Q: The target is a WbqC family protein from Bacillales: MKRLIVAVHQPNYIPWIGFFDKMDQADIFVILDTVQHSRTSVTHRNSIKCPSGSLLLSVPLQNKGQAINQLMINEDHNWNDNHWKSIAYNYRRSKYWELYEDDFKQIYQSNWKHLVDLNMSIIQLVINILKIETNVVKESTFPVDMGVGSSRIVNICKHIGATTYLSGIGAKAYNDEQQFEQNDINLVYQEFIHPYYNQQWGPFMSHLSVLDLIFNQGPQSIDIIRNYRNSTKKSEVYNG

The starting nanobody, numbered sequentially along its chain: EVQLVESGGGLVQAGGSLRLSCVASGISLSELNLAWYRQPPGNERDWVATIHDENGKYADSVKGRFTVSRDNAKNTLYLQMNSLEPEDTATYYCWDLLRDIWGQGTLVTVSS

Folding the sequences together gives this model.
């Protein structure tokens, strides 16, 4: 393999479409499960569509201020039943609900202690649905500490032998481009174009959970993501 | 079943050279993401080198002295260690990133 594209991301709950677009473009996708959780993080929450707009689903946590892989779900809440009922109520009339219902129901019926295990189970199910072939690894499986701050990403890339690091555009202000260059790593940015597609309820709403895409669009969901990604290329025609 | 077996360790005088081998079985080397790590006596494991295609990445402490290479026909990853120093004394391991699989290790001792 002459070119090796690495991307990184925190293990988000029911992630948005851009998470999977980034993953689909990488050869190896590293889950940053050892970074510190912040209160403003989307690691434990995301939105689905409902008749009045969007509905935020938030997984209750026992602890805070620790590494993401140490976060435990607060079992005193009936969160899993409540989240499942919200998802089912809002998507059971979607075109592809019955195709995926049982697989997601099994996840929500399971007893989850650690947030990361819940999130990774959902992420893996969505990977399978989307037919993404990217190799996904957790940073916690690396035999050494990758460090902190801006050098953490560079160290991950070096340990993998990456030729290219695919960064989210939101990190442009934080990336130390000289560190990547000094380590012979080509830094590129994700140019995400949010797709339009038929949804339940009212006008189109962007930046929801990927669940909105897969329940409404089913097996063609990955083609929708890829066709919109390619729409910035001159003279290119979508094959959706 | 995927297995990794290191060999080539031993006792060497400072300034000397050794070549370590990591033989993969149960899978083609081209399907693995392999790296060399080492564990000095009484210390934690340290990253040494990784190879992607023909290009090596190296820890600063070994850059210029160590070279990682592969021979797909022999399903083997190599670590050529030159200008060895006593601080290179460690058990050397190969590791597969994707499966989190280690070899048994091979001991390198560098005497002054």
């Amino acid at each position: 393999m002459k070119r090796l594209i690495v991307a990184v991301h925190q293990p988000n709950y029911i992630p948005w479409i851009g998470f999977f677009d980034k993953m689909d473009q990488a050869d190896i996708f590293v889950i940053l499960d050892t970074v510190q959780h912040s209160r403003t993080s989307v690691t434990h929450r995301n939105s689905i569509k409902c008749p009045s707009g969007s509905l935020l689903l938030s997984v209750p946590l026992q602890n805070k201020g620790q590494a993401i892989n140490q976060l435990m779900i607060n079992e005193d809440h009936n969160w899993n039943d409540n989240h499942w009922k919200s998802i089912a109520y809002n998507y059971r009339r979607s075109k592809y609900w019955e195709l995926y219902e049982d697989d997601f129901k099994q996840i929500y019926q399971s007893n989850w202690k650690h947030l990361v295990d819940l999130n990774m189970s959902i992420i893996q199910l969505v990977i399978n649905i989307l037919k993404i072939e990217t190799n996904v690894v957790k940073e916690s499986t690396f035999p050494v500490d990758m460090g902190v701050g801006s050098s953490r990403i560079v160290n991950i890339c070096k340990h993998i032998g990456a030729t290219t690091y695919l960064s989210g555009i939101g990190a442009k202000a934080y990336n130390d481009e000289q560190q990547f260059e000094q380590n012979d790593i080509n830094l590129v940015y994700q140019e995400f174009i949010h797709p339009y597609y038929n949804q339940q309820w009212g006008p189109f709403m962007s930046h929801l959970s990927v669940l909105d895409l897969i329940f409404n669009q089913g097996p063609q969901s990955i083609d929708i993501i890829r066709n919109y990604r390619n729409s910035t290329k001159k003279s290119e025609v979508y094959n959706g | 079943e995927v297995q990794l077996v290191e060999s080539g360790g031993g006792l060497v005088q400072a300034g000397g050279s050794l070549r370590l081998s990591c033989v993969a079985s149960g899978i083609s080397l081209s399907e693995l993401n392999l790296a060399w790590y080492r564990q000095p006596p009484g210390n934690e494991r340290d990253w040494v080198a990784t190879i992607h295609d023909e290009n090596g990445k190296y820890a600063d402490s070994v850059k210029g002295r160590f070279t990682v290479s592969r021979d797909n026909a022999k399903n083997t990853l190599y670590l050529q260690m030159n200008s060895l120093e006593p601080e290179d004394t460690a058990t050397y391991y190969c590791w597969d990133l994707l499966r989190d699989i280690w070899g048994q290790g091979t001991l390198v001792t560098v005497s002054s």

All structures and outcomes here are computed predictions about the interface, not measurements.

What does the nanobody mutant K57L/L97T do? K57 in CDR2 hydrogen-bonds to the backbone of target N183, and L97 in CDR3 rests against target F142 and I160.

A: It is predicted to diminish binding sharply, and no reliable pose emerges. Threonine may be too small and polar for that hydrophobic patch, though either mutation could be responsible.

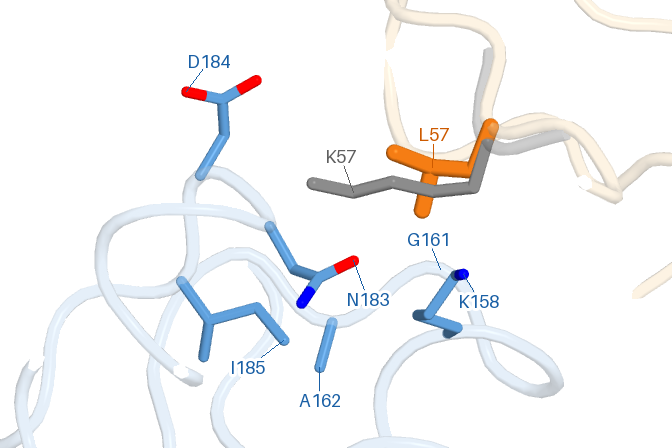
K57L overlaid on the starting pose near target G161 and N183, with the old side chain gray, the new one orange and target residues blue. Here and below, any dashes link polar atoms that lie close in one sampled model; a bond that most other predictions lack is treated as absent in the text.

Q: What about T50E/Y58F in CDR2? T50 lies against target H159 and I160 and hydrogen-bonds to the H159 backbone, while Y58 only grazes target K158.

A: The calculation strongly disfavors it and cannot place the nanobody with confidence. A long, charged glutamate plausibly fits poorly where a small hydroxyl meets the target's helix, but the loss of the Y58 hydroxyl may matter too.

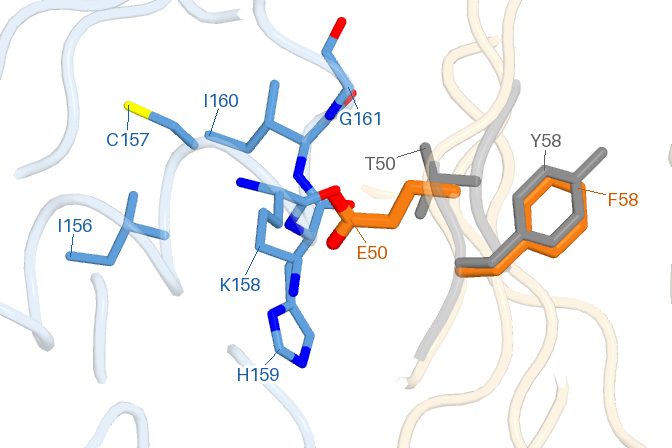
T50E/Y58F overlaid on the starting pose beside target K158, H159 and I160.

Q: And N33L/H52R? N33 in CDR1 brushes target L4, I28 and I160. H52 in CDR2 touches target K2, L4 and G161 and hydrogen-bonds to the K2 backbone.

A: The modelled interface deteriorates. L33 settles against target I28, but R52 keeps only the L4 contact. Losing the backbone bond and bringing a positive charge near target K2 and R3 may outweigh the new packing.

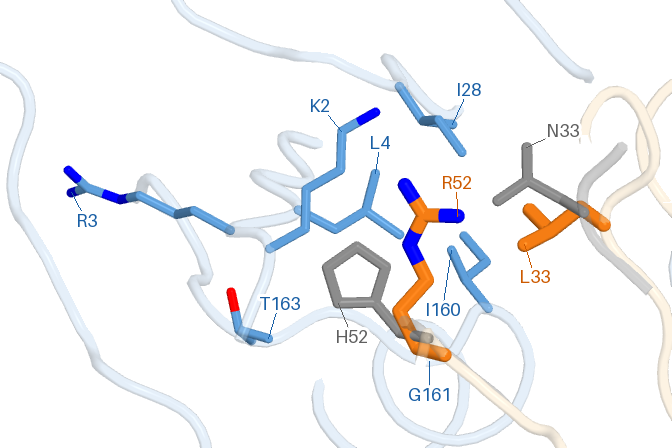
N33L/H52R with target K2, L4, I28 and I160.

Q: In Y58L/D100K, Y58 has its faint contact with target K158, and D100 in CDR3 skims target T141. How does it fare?

A: It is predicted to be very harmful, leaving no dependable pose. Such light contacts explain little, although reversing the charge at 100 could bring repulsion from target K138.

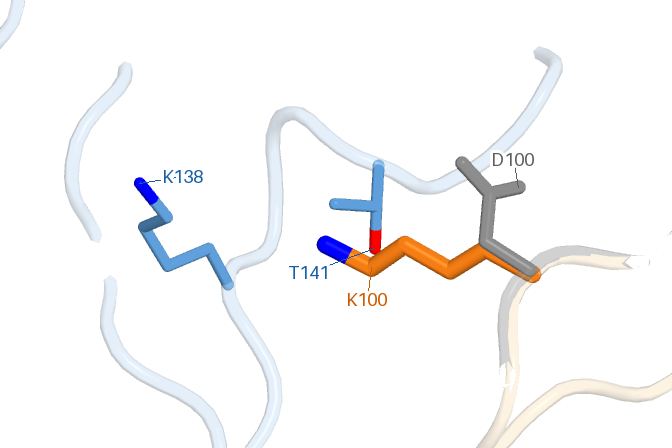
D100K overlaid on the starting pose near target K138 and T141.

Q: Suppose D100K, beside target T141, is paired with T50I, at the threonine that bonds to the target's H159 backbone?

A: Again the calculation is strongly against it, and the placement is uncertain. Isoleucine keeps threonine's branching but has no hydroxyl to make that bond. Since D100K is also present, neither mutation can be singled out.

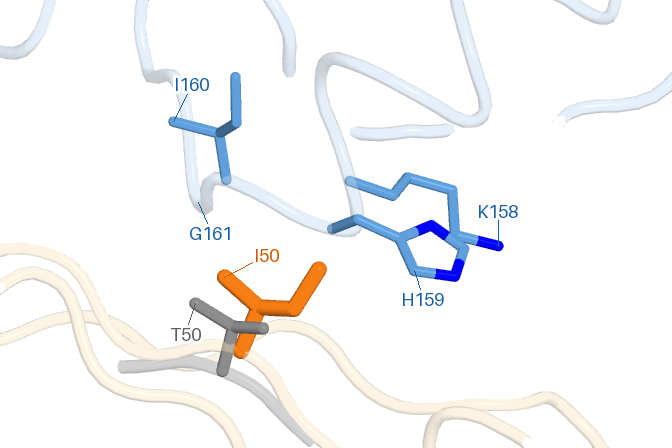
T50I overlaid on the starting pose beside target H159 and I160.

Q: What happens with D53Y/K57E? D53 in CDR2 leans on target M1 and K2, and K57 has its bond to the target's N183 backbone.

A: Predicted binding falls steeply, with no trustworthy pose. Aspartate may suit the positively charged start of the target chain better than tyrosine does, and glutamate at 57 could be repelled by target D184.

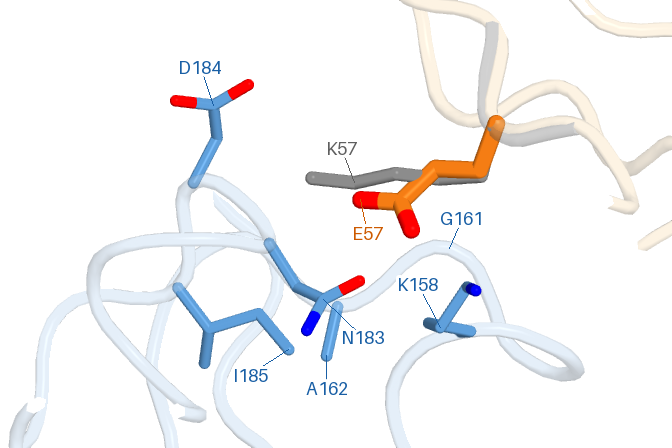
K57E overlaid on the starting pose near target N183 and D184.

Q: D53E/L97F lengthens the acid beside target M1 and K2 and enlarges the leucine on target F142 and I160. What is the result?

A: It is heavily disfavored, and the model finds no convincing arrangement. Both mutations keep their general chemistry, so size or shape is a likely problem at one or both positions.

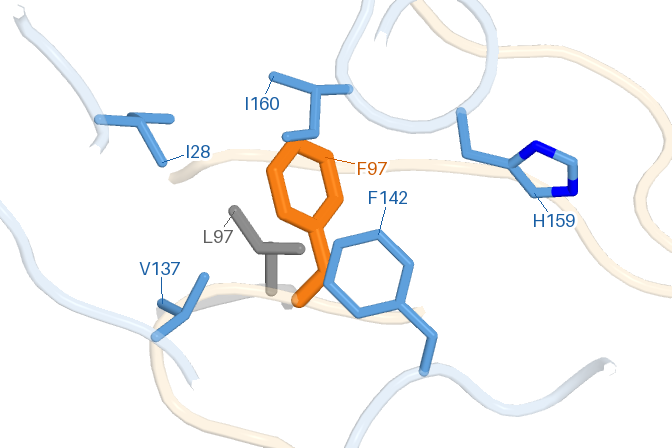
L97F overlaid on the starting pose among target I28, V137, F142 and I160.

Q: How about L98I/D100E in CDR3? L98 touches target N135, and D100 only just reaches target T141.

A: This is predicted to boost binding greatly, and it becomes the running best. I98 keeps target N135 and adds I28, while E100 sits more firmly on T141. Elsewhere, nanobody N33 gains a hydrogen bond to the target's I160 backbone, and nanobody Y37 loses contact with target H159. Isoleucine's branching may fit the target's strands better, and glutamate reaches farther, but their shares cannot be separated.

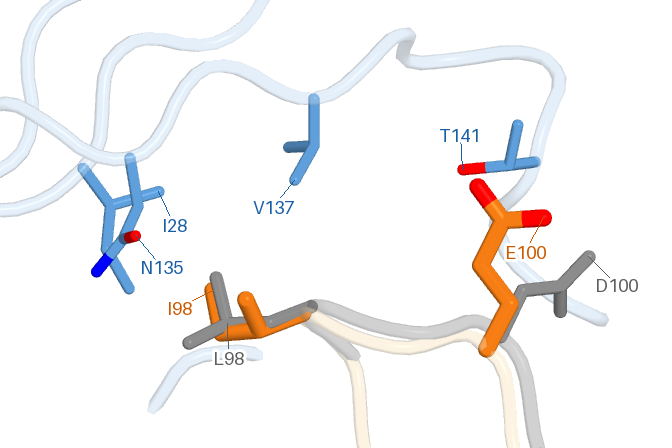
L98I/D100E with target I28, N135, V137 and T141.

Q: On that background, what does N33H/G56A do? N33 now bonds to the target's I160 backbone, and G56 in CDR2 has no consistent target contact.

A: Predicted binding is essentially unchanged, so the running best stays. H33 keeps the bond and touches target L4 and I160, while A56 makes no lasting contact. Nanobody R45 gains a bond to the target's P143 backbone, but nanobody H52 and D53 lose theirs to K2, and H52 leaves target G161. The gains and losses may cancel.

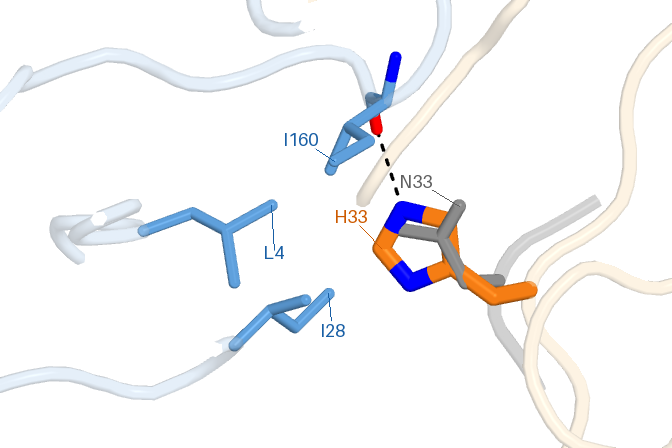
N33H with target L4, I28 and I160.

Q: And L97Y/I98T? In the running best, L97 nestles among target I28, V137, F142 and I160, and I98 meets target I28 and N135.

A: The mutant is predicted to be harmful. Y97 loses target V137, T98 loses I28, and nanobody N33 gives up its bond to I160, although nanobody W95 picks up target T141. Both mutations put hydroxyls near a hydrophobic surface, which probably prefers aliphatic side chains.

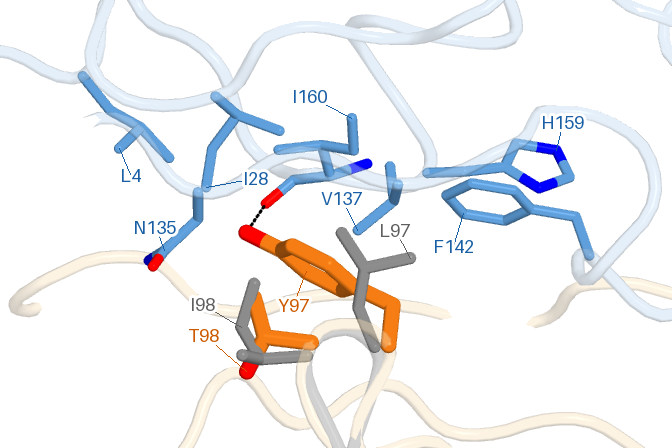
L97Y/I98T with target I28, N135, V137, F142 and I160.

Q: D53A/I98V shortens two side chains. D53 currently hydrogen-bonds to the target's K2 backbone, and I98 covers target I28 and N135. What follows?

A: The modelled interface deteriorates badly, and no pose is reliable. Alanine removes a charge beside target K2, and valine may be too short to reach I28. Either could contribute.

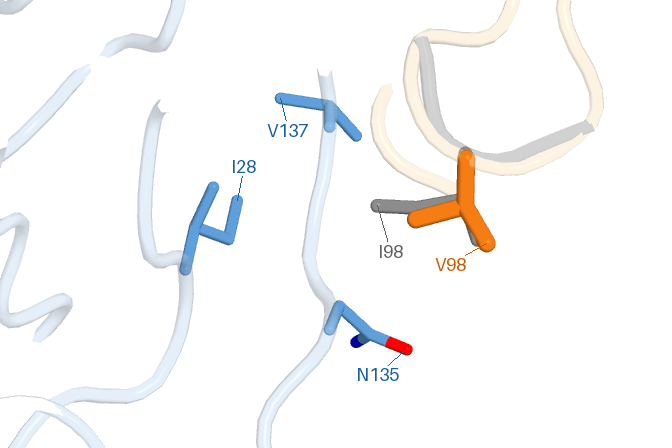
I98V overlaid on the running best's pose near target I28, N135 and V137.

Q: What of Y58L/I98T, changing the tyrosine that grazes target K158 and the isoleucine on target I28 and N135?

A: A large loss of binding is predicted, with no settled pose. I98T still gave a pose when paired with L97Y, which casts some suspicion on Y58L. The tyrosine might support the nanobody's own structure, since its target contact is so slight.

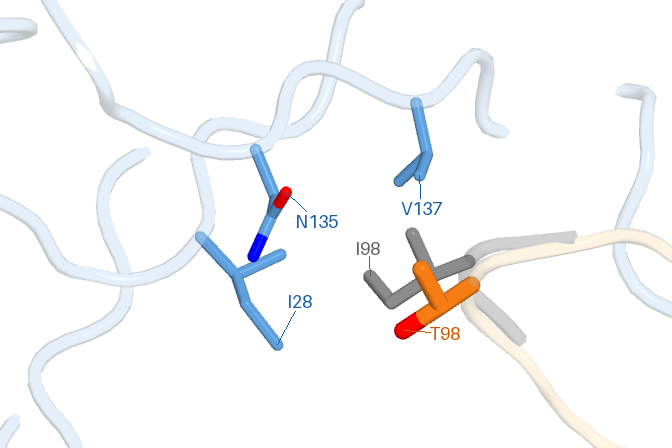
I98T overlaid on the running best's pose near target I28, N135 and V137.

Q: K57Y/E100N replaces the lysine bonded to the target's N183 backbone and the glutamate on target T141. How does that compare?

A: The calculation favors it, making it the running best. Y57 lies against target G161, and N100 stays on T141. Nanobody D53 also gains contact with target K2, and W95 with T141. The N183 bond thus appears dispensable. A flat ring may suit the exposed backbone at a glycine, though the asparagine could share the credit.

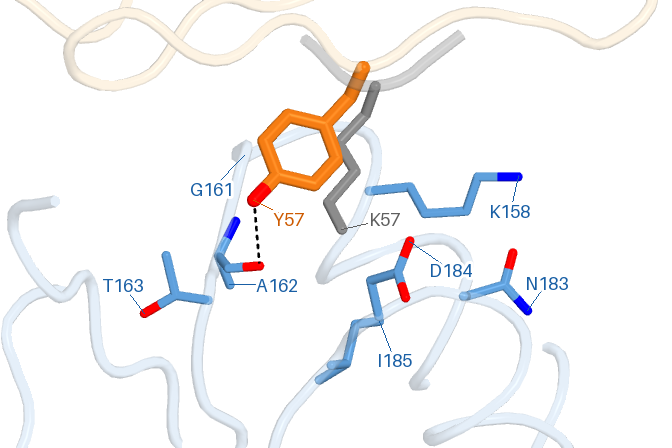
K57Y with target G161, T163 and N183.

Q: From there, what does E54T/N100D do? E54 in CDR2 makes no steady contact with the target, and N100 rests on target T141.

A: It is predicted to diminish binding markedly. T54 has no regular contact either, and D100 still touches T141, so the contacts do not explain the drop. Charge at 100 is not a sufficient explanation, since glutamate appeared there in a favored mutant.

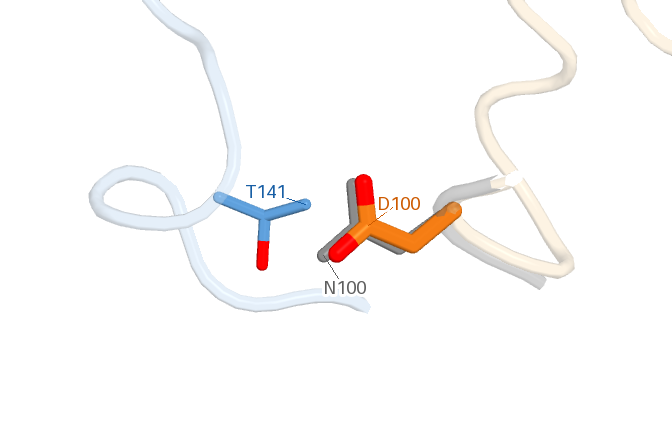
N100D beside target T141.

Q: And N33H/L97I? N33 bonds to the target's I160 backbone, and L97 contacts target V137, F142 and I160.

A: The modelled interface improves, and both mutations are kept. H33 preserves the bond and lies against target I28 and I160, while I97 retains only F142. Nanobody H52 loses target G161, and nanobody D53 loses its bond to K2. Histidine may fill space that the leucine vacates, which could explain why N33H brought no gain alongside G56A, with L97 still in place.

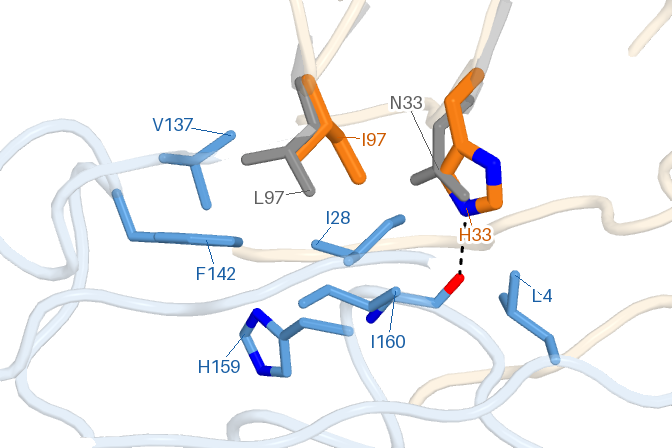
N33H/L97I with target I28, V137, F142 and I160.

Q: Which design comes out best overall?

A: That one, which carries N33H/K57Y/L97I/L98I/D100N. It has a confidently modelled interface and is predicted to bind far better than the start: EVQLVESGGGLVQAGGSLRLSCVASGISLSELHLAWYRQPPGNERDWVATIHDENGYYADSVKGRFTVSRDNAKNTLYLQMNSLEPEDTATYYCWDIIRNIWGQGTLVTVSS

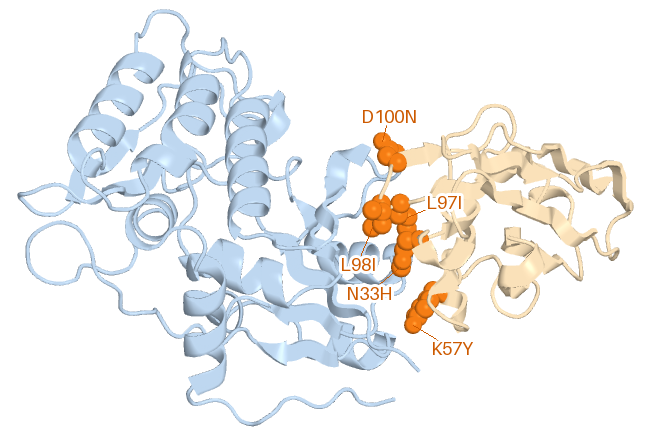
The final complex, with the target pale blue, the nanobody pale orange and the side chains that differ from the start as orange spheres.

Q: What does this target want from a binder?

A: The predictions favor hydrophobic packing on target I28, F142, P143 and I160, combined with hydrogen bonds to the target backbone at K2, H159 and I160. In the nanobody, those bonds come from H52, T50 and H33 respectively, so compact polar side chains suit these positions.

The packing is best served by isoleucines at 97 and 98, with tyrosine at 57 over target G161 and asparagine at 100 against target T141. Several nanobody residues that were never varied complete the interface: Y37, R45, W95 and W102 gather around target P143, and W47 covers target K158 and H159.

The calculations disfavor mutants with aromatics or threonine at 97, smaller residues at 98, leucine or glutamate at 57, lysine at 100, or the E54T/N100D pair. The same holds for every tested replacement of T50, H52, D53 or Y58. Because all mutations came in pairs, these are leanings of the predictions, and no single substitution is proven responsible.